Tuning a Nanobody Against CutA

The target is the divalent-cation tolerance protein CutA from Gemmatimonadetes: MGSREPFRGGARGPAPAPGVCVVFVTGPDRDVLLALGRTLVEERLAACASVLGGVRSVFRWGAAVEEAEEALAILKTTRARLEELTVRIRALHSYDEPEVVAVPAAGGSASYLAWVAGAVADG

The starting binder is a nanobody: QVQLQESGGGLVQAGGSLRLSCAASGSIASFSSSTWYRQAPGKQREWVATMPRTGAILYASSVEGRFTLSRDNAKNTVYLQMNSLKPEDTAVYYCNLRRNRPGYWGQGTQVTVSS

Residues are numbered sequentially along each chain, not by an antibody scheme. All structures and binding outcomes here are computed predictions, not measurements.

The site combines a target loop, His93 to Glu97, with neighbouring helices and strands. The binder's CDR1 meets that loop through Ser32 and Ser33. In CDR2, Pro52 rests on target Leu92 and Arg53 pairs with target Asp96, while CDR3 reaches target Pro28, Phe59, Glu70 and Tyr95. Each replacement is made in the binder and judged against the working design, the best so far.

1. Problem: Could Arg53 to Asn, in CDR2, give a tighter hold on the target? Solution: No, the predicted hold stays similar. Arginine forms a salt bridge with target Asp96, whereas the short, neutral asparagine finds no steady partner. Binder Ser32 also leaves target Tyr95, and binder Arg98 leaves target Pro28. The bridge seems dispensable, but the working design keeps Arg53.

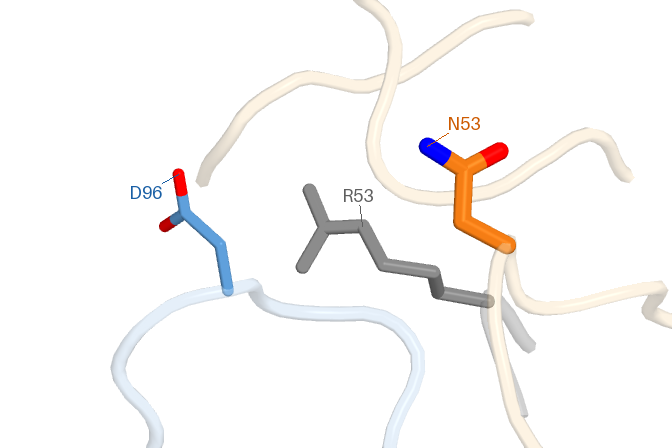
Arg53 to Asn beside target Asp96, with the old side chain gray, the new one orange and target residues blue. Each close-up shows one of several predicted models, with close polar atoms joined by dashes; some don't hold up in repeat predictions, and the text doesn't count them.

2. Problem: Does the Arg53 to His variant bind more tightly than the working design? Solution: No, computed binding is essentially unchanged. Histidine also gives up the bridge to target Asp96 and makes no lasting contact. Perhaps water competes so well for these charges that pairing them earns little. Arg53 stays.

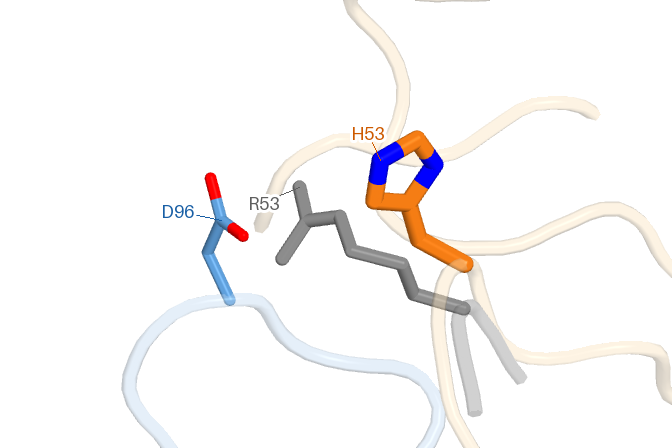
Arg53 to His beside target Asp96.

3. Problem: Is Thr50 to Arg, in CDR2, bad news for binding? Solution: Yes, predicted binding suffers badly. Threonine only grazes target Val32 and Ser94, and with arginine the binder cannot be placed reliably. A long, charged side chain probably has no room here. Thr50 stays.

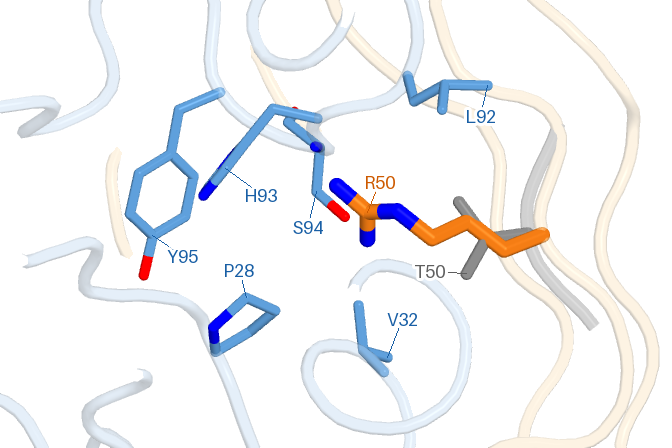
Thr50 to Arg, laid onto the earlier pose, with target Pro28, Val32 and Leu92 to Tyr95.

4. Problem: Can you say whether Arg98 to Gly with Arg101 to Gln, both in CDR3, raises binding? Solution: It doesn't; it lowers predicted binding greatly. Arg98 lies against target Pro28, Ser94 and Tyr95, while Arg101 lies against target Phe59 and Tyr95 and forms a salt bridge with Glu70. The variant yields no trustworthy complex. Losing long side chains that can cover rings, along with their charge, is a plausible cause, though the blame cannot be divided. Both arginines stay.

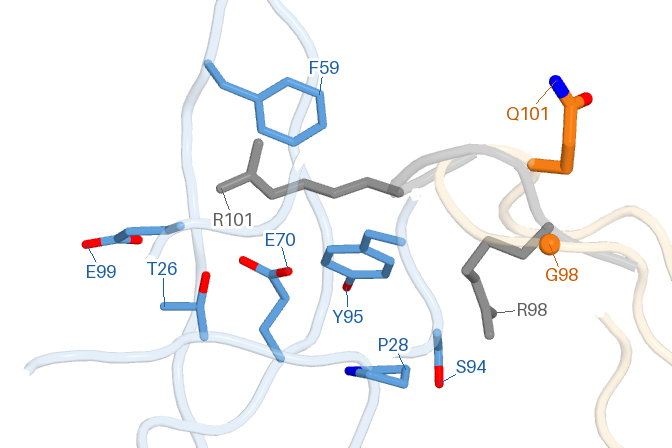
Arg98 to Gly and Arg101 to Gln, laid onto the earlier pose, with target residues including Pro28, Phe59, Glu70 and Tyr95.

5. Problem: Could Pro52 to Ala, in CDR2, tighten the hold? Solution: Yes, the modelled hold is much tighter. Alanine touches target Leu92 just as proline does, but binder Thr54 now settles against target Ala91 and hydrogen bonds to its backbone. Binder Arg98 loses touch with target Pro28. Removing the rigid proline ring may let CDR2 fit the helix end better. This becomes the working design.

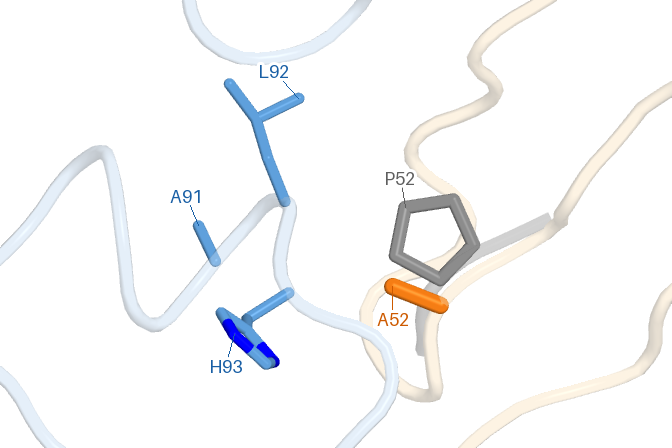
Pro52 to Ala with target Ala91, Leu92 and His93.

6. Problem: Does the Thr54 to Ile variant, also changed in CDR2, bind more tightly? Solution: No, predicted binding is weaker. Threonine both touches target Ala91 and hydrogen bonds to its backbone, and isoleucine does neither steadily. This spot appears to suit a small side chain with a hydroxyl. Thr54 stays.

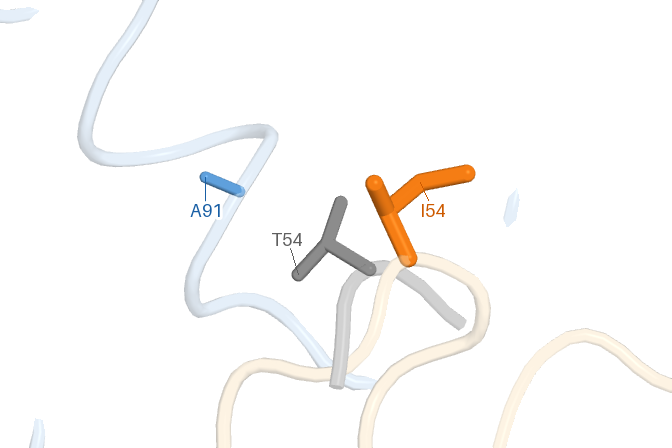
Thr54 to Ile beside target Ala91.

7. Problem: Is Ser33 to Ala, in CDR1, bad news for binding? Solution: No, the prediction is neutral. Alanine loses serine's hydrogen bond to the backbone of target Ser94 but still nestles against that residue. Small size may matter more here than the hydroxyl. The working design is unchanged.

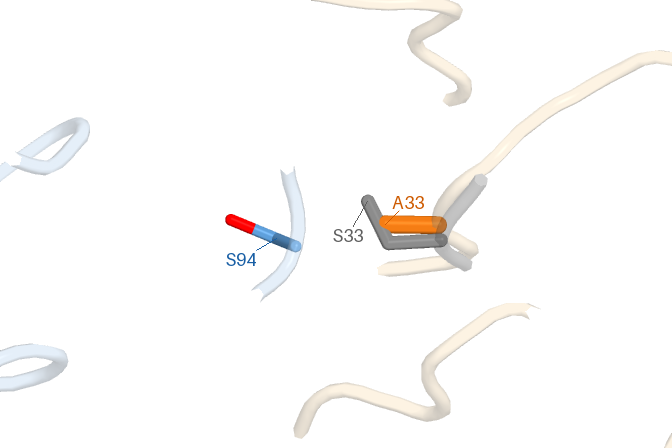
Ser33 to Ala beside target Ser94.

8. Problem: Can you say whether Leu58 to Ile in CDR2, with Asn100 to Asp in CDR3, raises binding? Solution: It doesn't; computed binding is flat. Isoleucine keeps leucine's contacts with target Ala35 and Leu36 and adds Leu92. Aspartate, like asparagine, touches target Trp61 and Tyr95, and it adds hydrogen bonds to the backbone of Asp96 and Glu97. A negative charge near those acidic residues might offset the gains, but the separate effects are unknown. Neither replacement is kept.

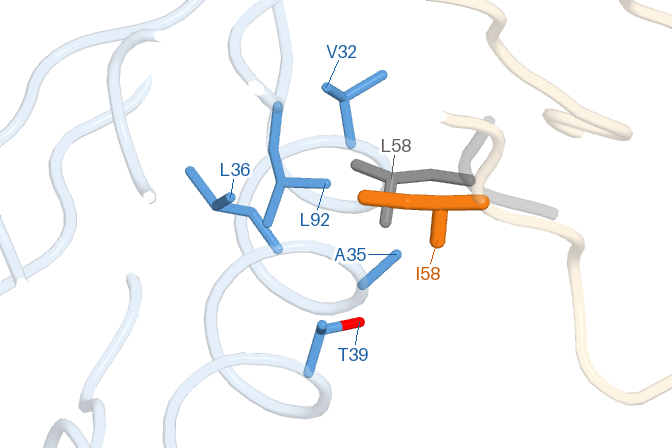
Leu58 to Ile with target Val32, Ala35, Leu36, Thr39 and Leu92.

9. Problem: Could Tyr59 to Ile, in CDR2, give a tighter hold? Solution: No, the expected hold stays similar. Tyrosine merely brushes target Ala35, while isoleucine hydrogen bonds to target Arg38 through its own backbone. Neither side chain seems to contribute much directly. Tyr59 stays.

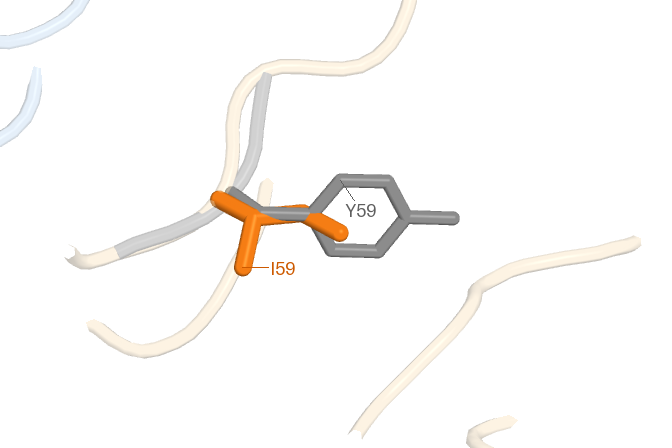
Tyr59 to Ile, with no target residue close enough to draw.

10. Problem: Does the Gly103 to Glu variant, changed in CDR3, bind more tightly? Solution: Yes, it is predicted to bind more tightly. Neither residue has a steady target contact, but the interface shifts elsewhere. Binder Ala56 meets target Leu92, binder Arg98 regains target Pro28, and binder Asn100 hydrogen bonds to the target Asp96 backbone while leaving Trp61. Binder Ser32 stops resting on target Asp96, and binder Ser33 loses its hydrogen bond to target Ser94. Replacing flexible glycine may steady CDR3, an indirect effect at most. Glu103 joins the working design.

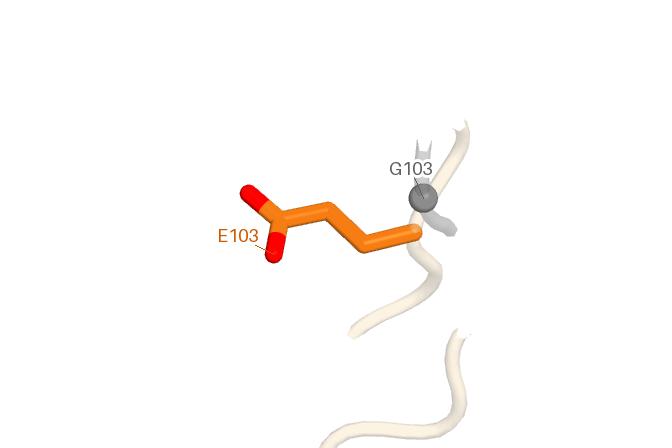
Gly103 to Glu, with no target residue close enough to draw.

11. Problem: Is Thr54 to Val in CDR2, with Arg98 to Gln in CDR3, bad news for binding? Solution: Yes, modelled binding suffers heavily. Valine still touches target Ala91 but lacks the hydroxyl for the hydrogen bond. Glutamine keeps target Tyr95 but loses Pro28, and binder Asn100 returns to target Trp61. The lost hydroxyl echoes variant 6, though either replacement could contribute. Both are dropped.

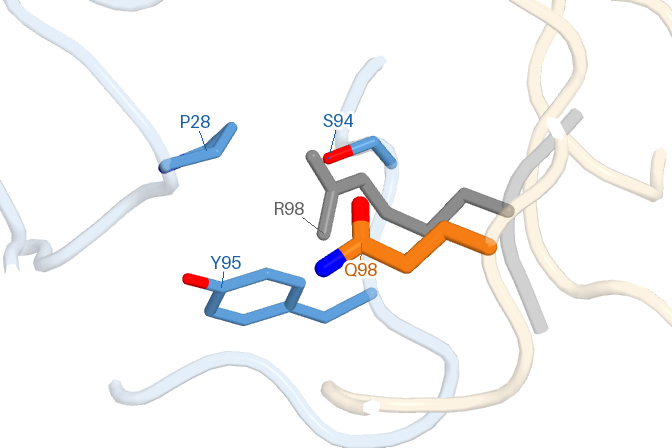
Arg98 to Gln with target Pro28, Ser94 and Tyr95.

12. Problem: Can you say whether Thr50 to Ile with Tyr59 to Leu, both in CDR2, raises binding? Solution: It doesn't; predicted binding falls sharply. Ile50 presses on target Val32 and Ser94, which threonine only skims, and Leu59 loses tyrosine's faint touch on target Ala35. Crowding at position 50 would fit variant 3, but this pair does not isolate it. Neither is kept.

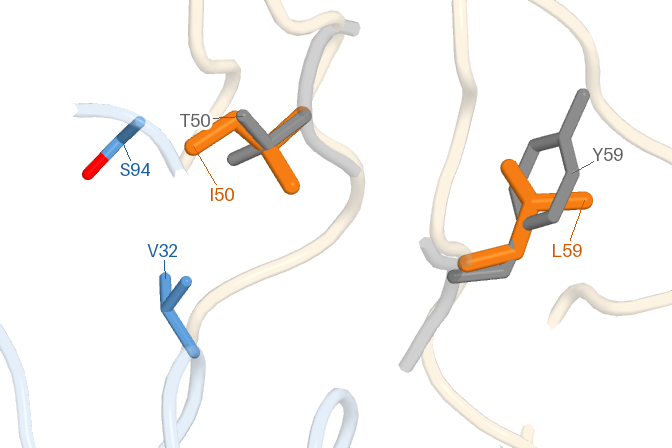
Thr50 to Ile and Tyr59 to Leu with target Val32 and Ser94.

13. Problem: Could Arg53 to Leu with Ala56 to Pro, both in CDR2, tighten the hold? Solution: No, the computed hold is far looser. Leucine forfeits the bridge to target Asp96, while proline keeps alanine's contact with target Leu92. Binder Thr54 no longer rests on target Ala91, nor binder Arg98 on target Pro28, although binder Ser32, Ser33 and Asn100 recover the contacts lost in variant 10. Since the bridge proves expendable in variants 1 and 2, proline may be distorting the loop, but leucine could also be at fault. Both are dropped.

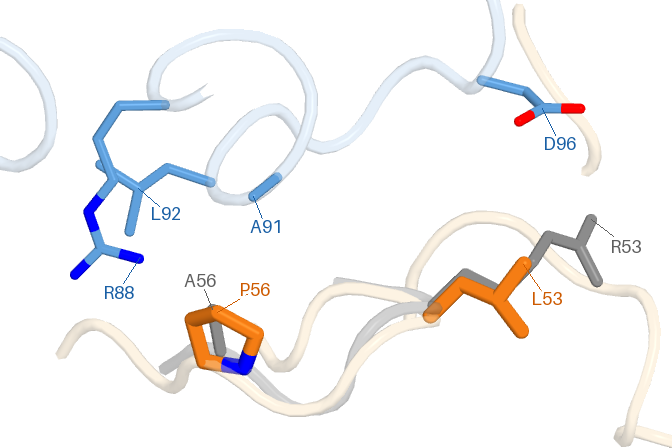
Arg53 to Leu and Ala56 to Pro with target Arg88, Ala91, Leu92 and Asp96.

14. Problem: Does the variant with Ser33 to Ala and Ser34 to Met, both in CDR1, bind more tightly? Solution: Yes, predicted binding is tighter. Alanine preserves the contact with target Ser94, and position 34 has no steady target partner before or after. Binder Asn100 gains a further hydrogen bond to target Asp96. Ala33 alone is neutral in an earlier background, so methionine may help by supporting the loops from within, though the contacts do not establish this. Both enter the working design.

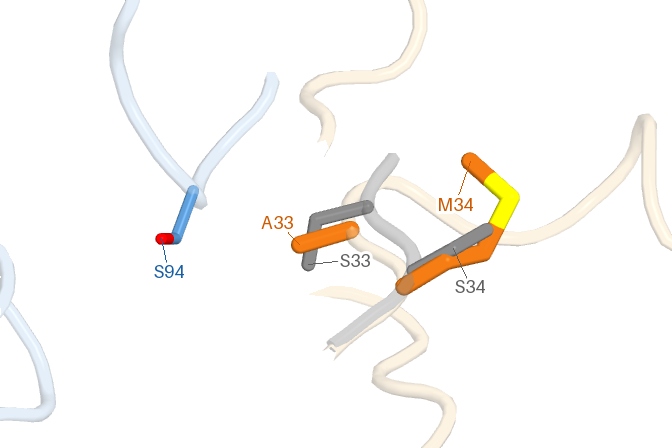
Ser33 to Ala and Ser34 to Met with target Ser94.

15. Problem: Is Ser32 to Arg in CDR1, with Leu58 to Tyr in CDR2, bad news for binding? Solution: Yes, expected binding drops steeply. Serine hydrogen bonds to the target Ser94 backbone and touches Tyr95, while leucine fits against target Ala35, Leu36 and Leu92. With the larger residues, no dependable arrangement emerges. Either could overfill its space, and neither is kept.

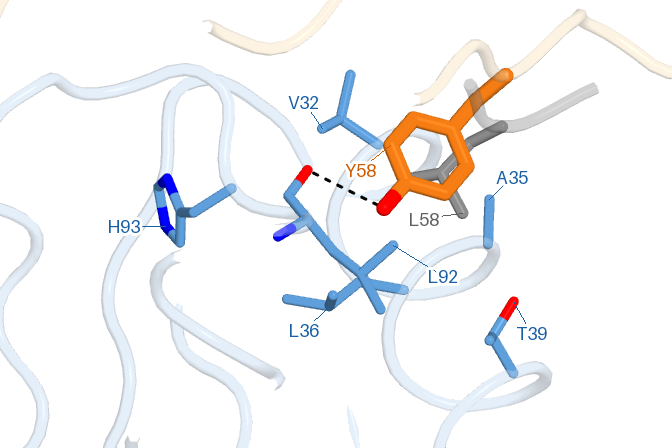
Leu58 to Tyr, laid onto the earlier pose, with target residues including Ala35, Leu36 and Leu92.

16. Problem: Can you say whether Arg101 to Asp, in CDR3, raises binding? Solution: It doesn't; it lowers predicted binding drastically. Arginine covers target Phe59 and Tyr95 and pairs with Glu70, whereas aspartate touches only target Trp61. Binder Ser32, Tyr37 and Arg98 also lose contacts with target Tyr95, Asp29 and Pro28, respectively. Aspartate is probably too short for the rings and repelled by the glutamate. Arg101 stays.

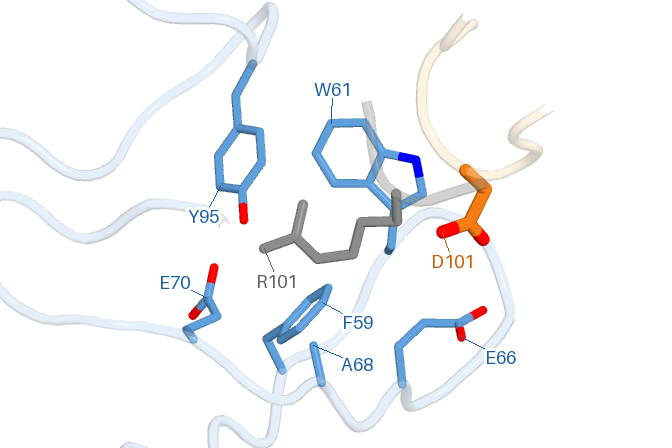
Arg101 to Asp with target residues including Phe59, Trp61, Glu70 and Tyr95.

The best design overall is variant 14, which carries Ser33 to Ala, Ser34 to Met, Pro52 to Ala and Gly103 to Glu. Its interface is modelled with confidence, and it is predicted to bind far better than the start: QVQLQESGGGLVQAGGSLRLSCAASGSIASFSAMTWYRQAPGKQREWVATMARTGAILYASSVEGRFTLSRDNAKNTVYLQMNSLKPEDTAVYYCNLRRNRPEYWGQGTQVTVSS

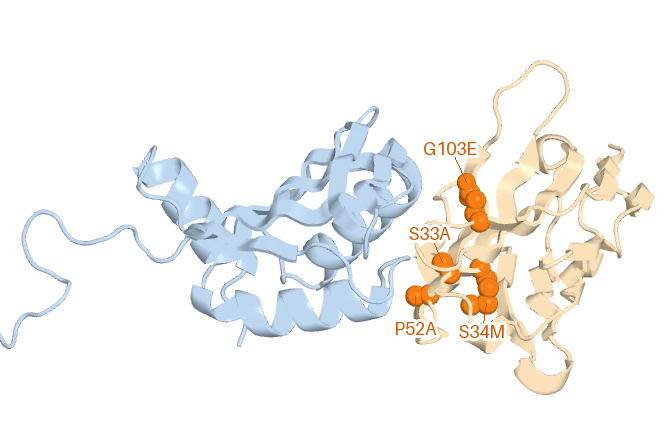
The final complex, with the target pale blue, the binder pale orange and side chains that differ from the start as orange spheres.

For this target, the predictions favor a long, positive side chain at binder position 101, spanning target Phe59, Tyr95 and Glu70, probably supported by Arg98 against target Pro28 and Tyr95. They favor alanine over proline at binder position 52, and a small hydroxyl-bearing residue at 54 for the target Ala91 backbone. Binder Trp47, Ala56 and Leu58 supply nonpolar contact with the target helices, and binder Tyr37 hydrogen bonds to target Asp29. Small residues at binder positions 32 and 33, along with Asn100, meet the target loop from Ser94 to Asp96. Away from direct contact, Glu103 is favored, as is Met34 paired with Ala33, while the Arg53 salt bridge appears optional.

The predictions argue against a negative charge at binder position 101, a purely nonpolar residue at 54 and bulk at 50. Less certainly, since these come only in pairs, they discourage proline at 56, shorter side chains at 98 and large ones at 32 or 58.